# Nanobody swaps against the Obg OCT domain

The target is the OCT domain of the GTPase Obg from Ureaplasma parvum serovar 3.

Target sequence: KSKELDKTIEIIKVDDHIFEVFGEYLKYWAHRIPLKTQDNLIRFNQKLQSINFNQQLLQAGAVAGDSIKIYDITLEFEE

Starting nanobody, numbered sequentially along the chain: EVQLVESGGGVVQPGGSLRLSCAASGFTLDLYVVYWYRQAAGIERELIASIIGRTFKLYVDSVKGRFTISRDNSENTMYLQMNSLRAEDTGLYYCAAKELDGEDPGGGLTYWGQGTLVTVSS

All structures and binding outcomes here are computed predictions rather than measurements.

## 1. Y35H+T55R

What does Y35H+T55R do to complex formation?

Complex formation is predicted to be disfavoured relative to the starting design. Neither sequence can be placed reliably on the target, so contacts cannot explain the effect of these CDR1 and CDR2 swaps. The starting design remains the parent, meaning the best design so far.

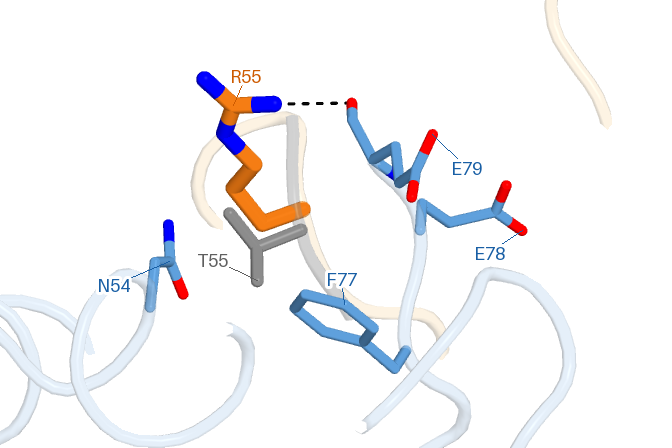
T55R near target Asn54, Phe77, Glu78 and Glu79, with the old side chain gray, the new one orange and target residues blue. Here and below, any dashes link polar atoms that lie close in one sampled model; the text counts only contacts that most of the models share.

## 2. L58M

Is L58M likely to hurt the interaction?

No, the predicted interaction stays about the same. In CDR2, Met58 rests against target Leu41 and Leu75, a reasonable hydrophobic match, but gaining a defined placement brings no clear advantage. The parent stays.

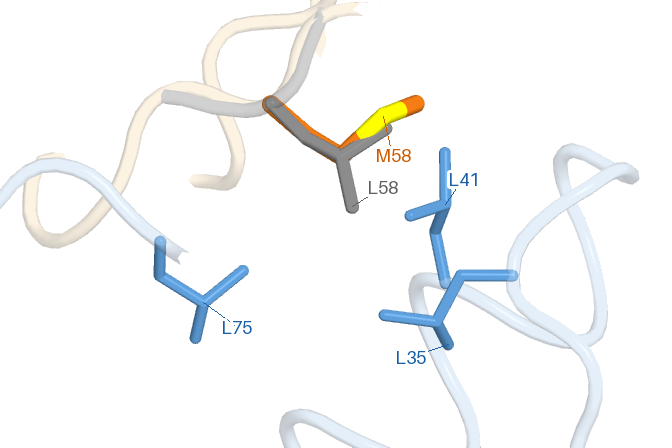
L58M beside target Leu35, Leu41 and Leu75.

## 3. T55S+P105V

T55S+P105V: keep or toss?

Keep; predicted binding improves, and this variant becomes the parent. Where the starting design has no settled placement, Ser55 now hydrogen-bonds to target Asn54 and pairs backbones with target Glu78. In CDR3, Val105 lies against Asp39, Ile42 and Arg43 on a target helix. Replacing proline may let the loop settle there, but neither swap is tested alone.

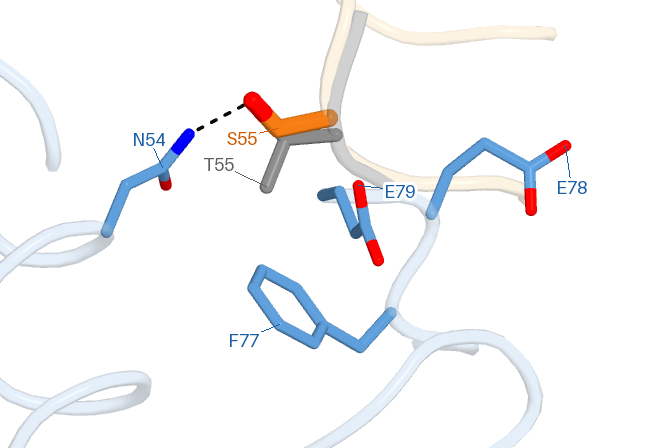
T55S beside target Asn54, Phe77, Glu78 and Glu79.

## 4. L58N+T110I

Is binding diminished in the L58N+T110I variant?

Yes, it is predicted to be diminished, and the placement becomes uncertain. In the parent, Leu58 touches target Leu35 and Leu75, while Thr110 in CDR3 hydrogen-bonds to target Gln38. One swap puts a polar amide among leucines and the other removes a hydroxyl, so either could be responsible.

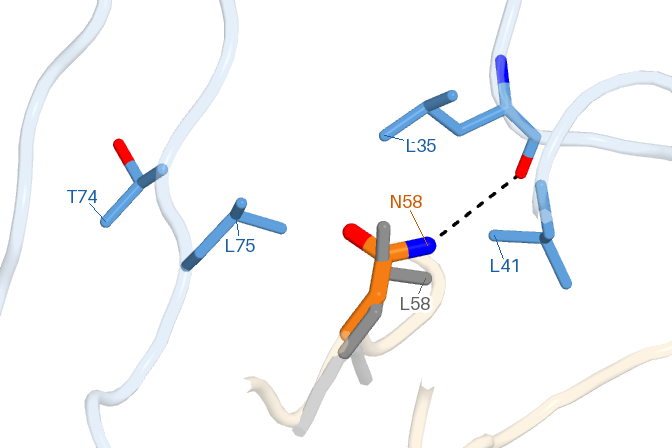
L58N near target Leu35, Leu41, Thr74 and Leu75.

## 5. F56W

True or false: the F56W variant and the parent bind about equally?

False; the variant is predicted to bind worse. The parent's Phe56, in CDR2, sits in a largely hydrophobic pocket of target Leu48, Phe53, Asn54, Leu57, Leu75 and Phe77. Tryptophan gives no reliable complex, perhaps because its double ring is too bulky.

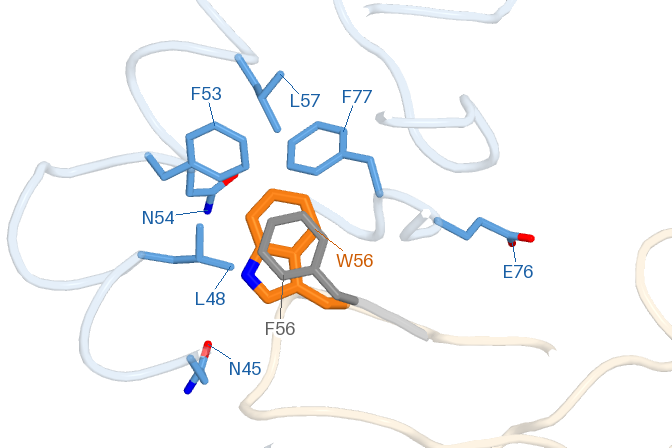
F56W among target Leu48, Phe53, Leu57 and Phe77.

## 6. F56I

Is F56I favourable or unfavourable for binding?

Strongly unfavourable, by prediction, with no dependable placement. Isoleucine is hydrophobic, but its short, branched side chain probably cannot fill the pocket as the flat phenyl ring does.

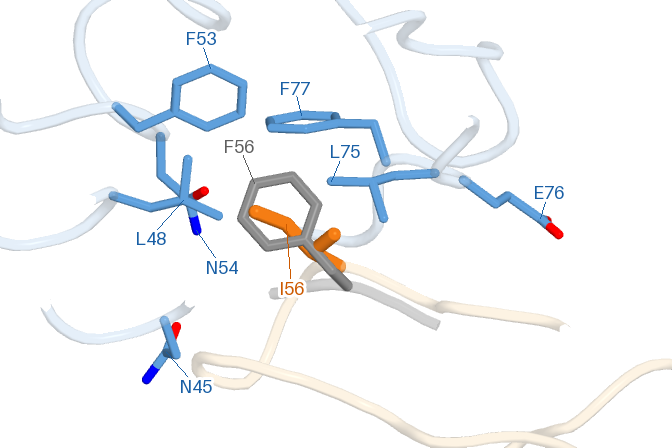
F56I among target Leu48, Phe53, Leu75 and Phe77.

## 7. F56R

How does F56R affect complex formation?

Complex formation is predicted to be heavily disfavoured, and no clear binding mode emerges. Arginine has the length to enter the pocket, but burying its charge among leucines and phenylalanines is likely to be costly.

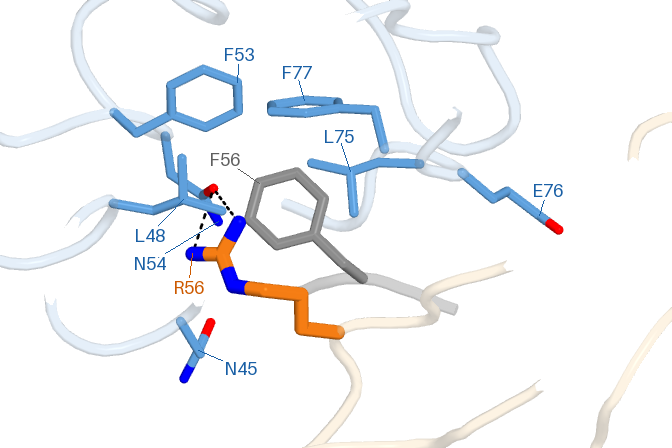
F56R among target Leu48, Phe53, Leu75 and Phe77.

## 8. S55T+F56D

Would S55T+F56D hurt the interaction?

Yes, it is expected to hurt badly, and the placement is unresolved. Threonine retains a hydroxyl like the one Ser55 carries, whereas aspartate offers the hydrophobic pocket a short, charged group. The earlier single swaps of Phe56 make its loss the likelier cause.

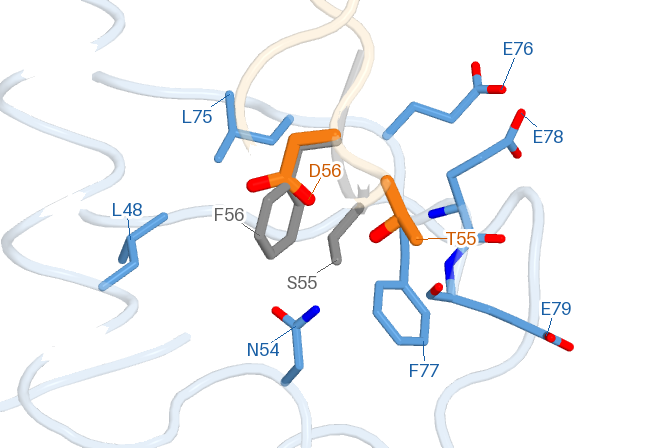
S55T+F56D laid onto the parent's pose, near target Leu48, Asn54, Leu75, Phe77 and Glu78.

## 9. Y35L+F56V

Y35L+F56V: keep or toss?

Toss; predicted binding worsens sharply, leaving no trustworthy complex. The parent's Tyr35 leans on target Gln38 and Leu41, so two aromatic contacts are replaced at once. Valine probably underfills the pocket, as isoleucine seems to, while the separate cost of Y35L is unknown.

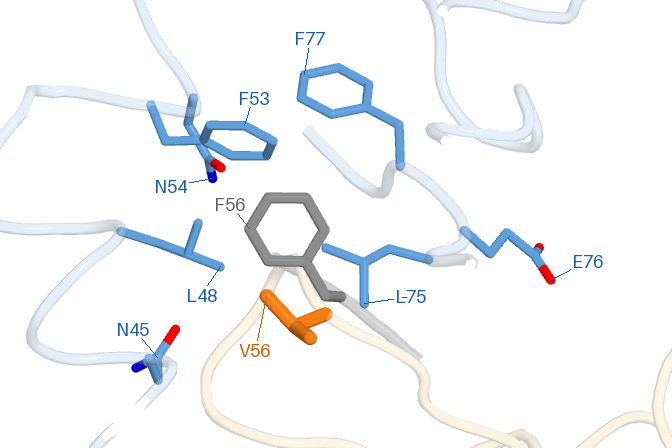
F56V among target Leu48, Phe53, Leu75 and Phe77.

## 10. R54Y

Does R54Y diminish binding?

No, modelled binding is about the same, and the parent stays. In CDR2, binder Arg54 only grazes target Glu78 and Glu79, and tyrosine does likewise. The positive charge apparently contributes little despite its acidic neighbours.

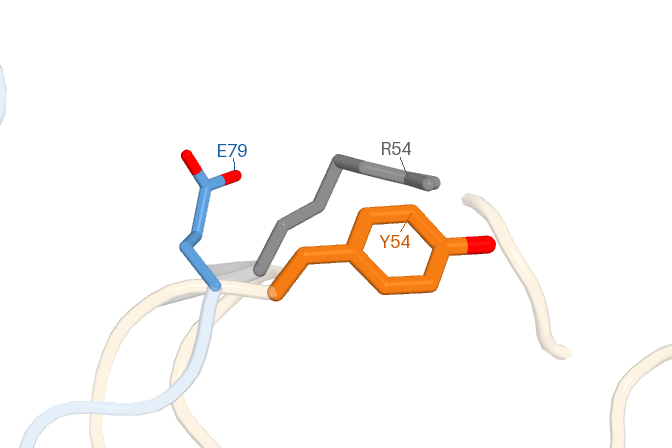
R54Y beside target Glu79.

## 11. K57N

The K57N variant binds about as well as the parent: true or false?

False; its computed binding is worse and its placement uncertain. The parent's Lys57, in CDR2, pairs backbones with Glu76 on a target strand and forms a salt bridge with target Glu78. Shorter, neutral asparagine cannot supply that bridge, which may help hold the backbones together.

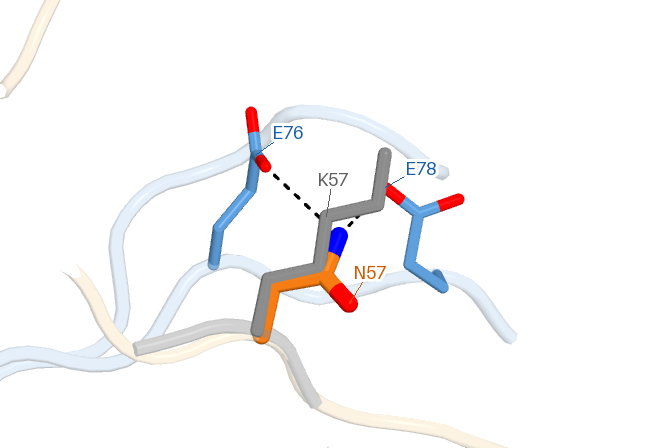
K57N beside target Glu76 and Glu78.

## 12. S55T+T110S

Is S55T+T110S favourable or unfavourable?

Neither; the prediction looks neutral, so the parent stays. Thr55 keeps the backbone bond to target Glu78 and touches target Asn54 and Phe77, without serine's hydrogen bond to Asn54. Ser110 still hydrogen-bonds to target Gln38, although binder Tyr37 no longer does. Either small hydroxyl residue seems acceptable at these two positions.

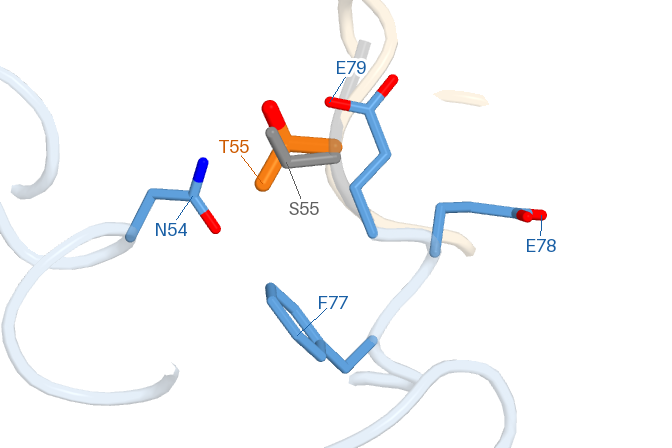
S55T beside target Asn54, Phe77, Glu78 and Glu79.

## 13. I52A+K98L

What happens to complex formation with I52A+K98L?

It is predicted to be strongly disfavoured, with no settled placement. In the parent, Ile52 of CDR2 contacts target Leu41 and Asn45, while Lys98 of CDR3 forms a salt bridge with target Asp39 and lies along target Ile42. Lost packing, lost charge or both could loosen the hold on this helix.

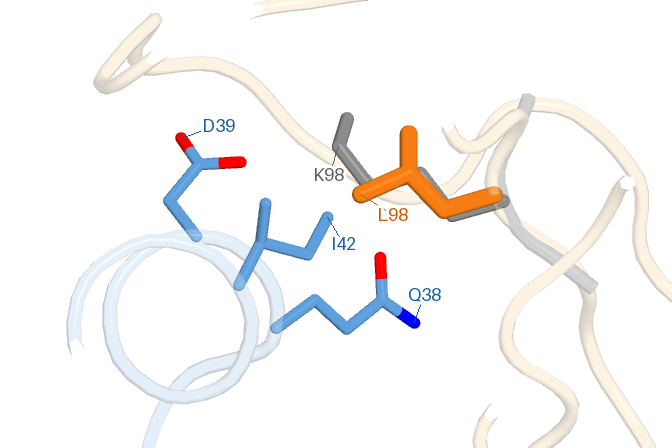
K98L laid onto the parent's pose, near target Gln38, Asp39 and Ile42.

## 14. R54M+V105L

Is R54M+V105L likely to harm the interaction?

Yes, the predicted interaction weakens and its geometry becomes unclear. Binder position 54 makes little contact and tolerates tyrosine, so suspicion falls on Leu105, which may crowd target Asp39, Ile42 and Arg43 where valine fits. The paired swaps leave this unproven.

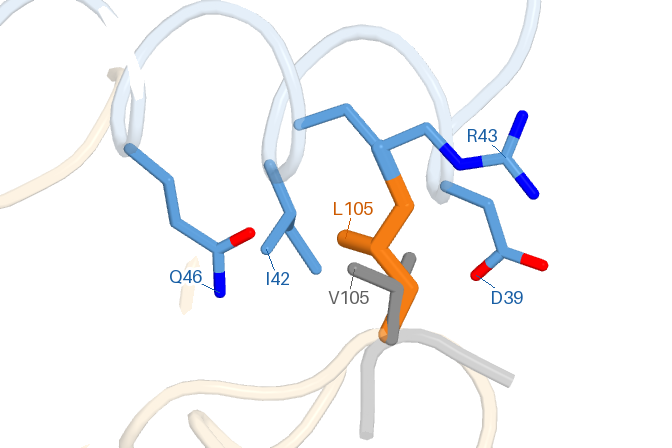
V105L beside target Asp39, Ile42, Arg43 and Gln46.

## 15. V33I+L58G

V33I+L58G: keep or toss?

Toss; computed binding is far worse, with no reliable placement. The parent's Val33, in CDR1, touches target Ile42, and a larger residue may crowd it. Glycine at binder position 58 removes the side chain that meets target Leu35 and Leu75. Both could matter.

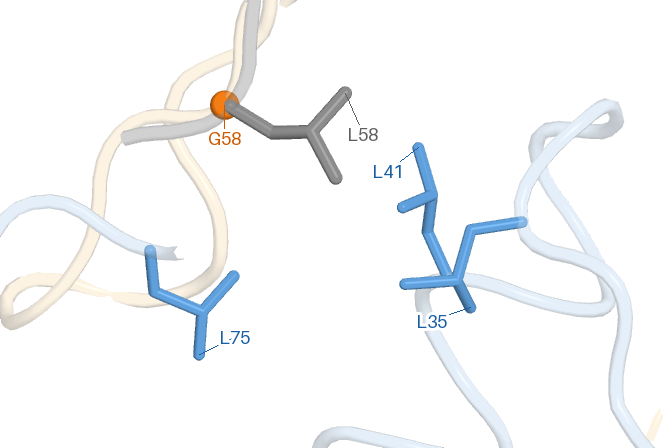
L58G near target Leu35, Leu41 and Leu75.

## 16. R54G+K98V

Is binding diminished with R54G+K98V?

Yes, it is predicted to fall steeply, and the complex is poorly defined. Valine cannot reproduce the salt bridge from binder Lys98 to target Asp39. Glycine gives up little direct contact, though it may make CDR2 too flexible.

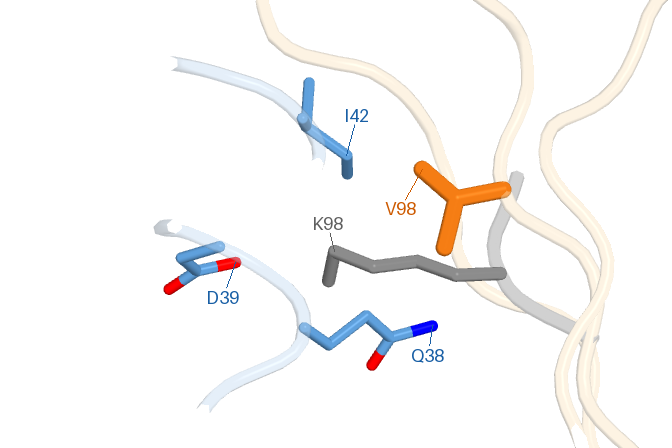
K98V beside target Gln38, Asp39 and Ile42.

## 17. K98V+G108L

True or false: K98V+G108L leaves binding about equal to the parent's?

False; predicted binding is much worse, with no convincing placement. Binder Gly108 has no lasting target contact, but leucine could distort CDR3. Every variant lacking Lys98 fares badly, which points to its salt bridge, although each carries a second swap.

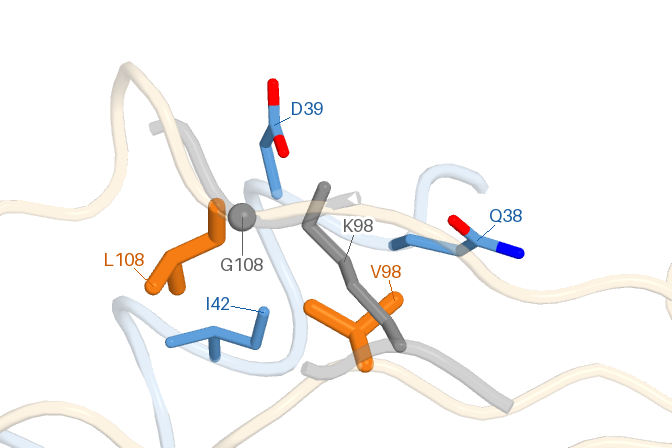
K98V+G108L near target Gln38, Asp39 and Ile42.

## 18. V33A

Is V33A favourable or unfavourable for binding?

Strongly favourable in the prediction, and this variant becomes the parent. Val33 touches target Ile42, whereas Ala33 has no persistent target contact, so contacts alone do not explain the gain. A smaller side chain may let neighbouring residues seat better against the helix.

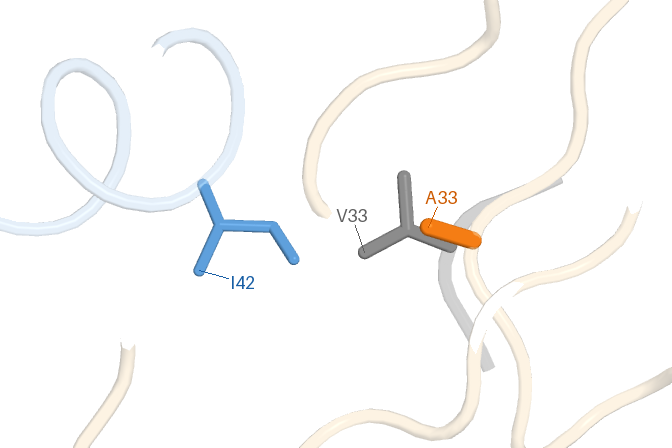
V33A beside target Ile42.

## 19. I52M+G53P

What does I52M+G53P do to complex formation?

Complex formation is predicted to be strongly favoured, and both swaps are kept. Met52 retains isoleucine's contacts with target Leu41 and Asn45 and also reaches Ile42. Pro53 just brushes target Glu78, where glycine brushes target Asn45.

Elsewhere, binder Ala33 now meets target Ile42, binder Ile51 meets target Glu78, and binder Arg54 gains a backbone hydrogen bond to target Asn54. Binder Ser55 loses its bond to that asparagine, and binder Phe56 loses contact with target Phe53 and Leu57. Flexible methionine may fit the helix better while proline stiffens CDR2, but their contributions cannot be separated.

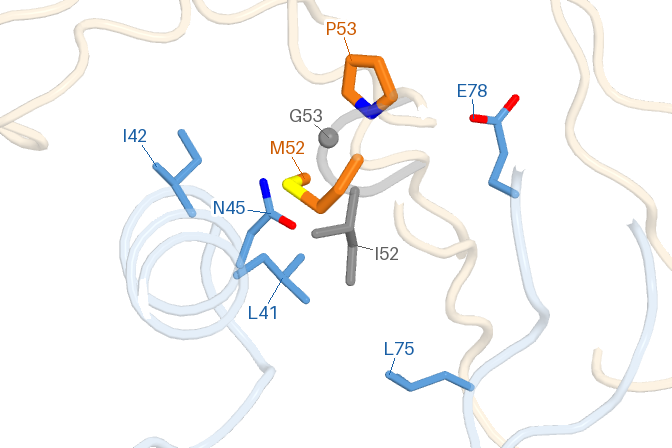
I52M+G53P near target Leu41, Ile42, Asn45, Leu75 and Glu78.

## What this target wants

The best design overall carries V33A+I52M+G53P+T55S+P105V and is predicted to bind far better than the start, with a confidently modelled interface.

Final sequence: EVQLVESGGGVVQPGGSLRLSCAASGFTLDLYAVYWYRQAAGIERELIASIMPRSFKLYVDSVKGRFTISRDNSENTMYLQMNSLRAEDTGLYYCAAKELDGEDVGGGLTYWGQGTLVTVSS

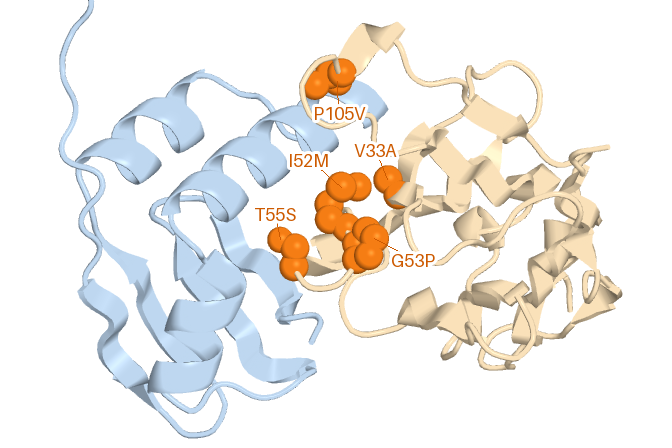
The final complex, with the target pale blue, the binder pale orange and side chains that differ from the start as orange spheres.

In CDR2, the predictions favour phenylalanine at binder position 56, which in the final design sits against target Leu41, Asn45, Leu48 and Leu75. Its neighbours Ser55 and Lys57 pair backbones with target Glu78 and Glu76 respectively, and the lysine's salt bridge now goes to Glu76. Binder position 55 suits a small hydroxyl residue, 58 accepts leucine or methionine, and 54 accepts arginine or tyrosine.

Against the target helix around Ile42, they favour a small Ala33, Met52 together with Pro53, a compact Val105, and a positive Lys98 facing target Asp39. Binder Tyr35, Tyr37 and Thr110 supply hydrogen bonds to target Gln38.

The predictions argue most directly against a bulkier, aliphatic or charged replacement for Phe56, and against trading Lys57 for asparagine. Paired swaps also suggest avoiding an uncharged residue at binder position 98, a polar or absent side chain at 58, and extra bulk at 33 or 105.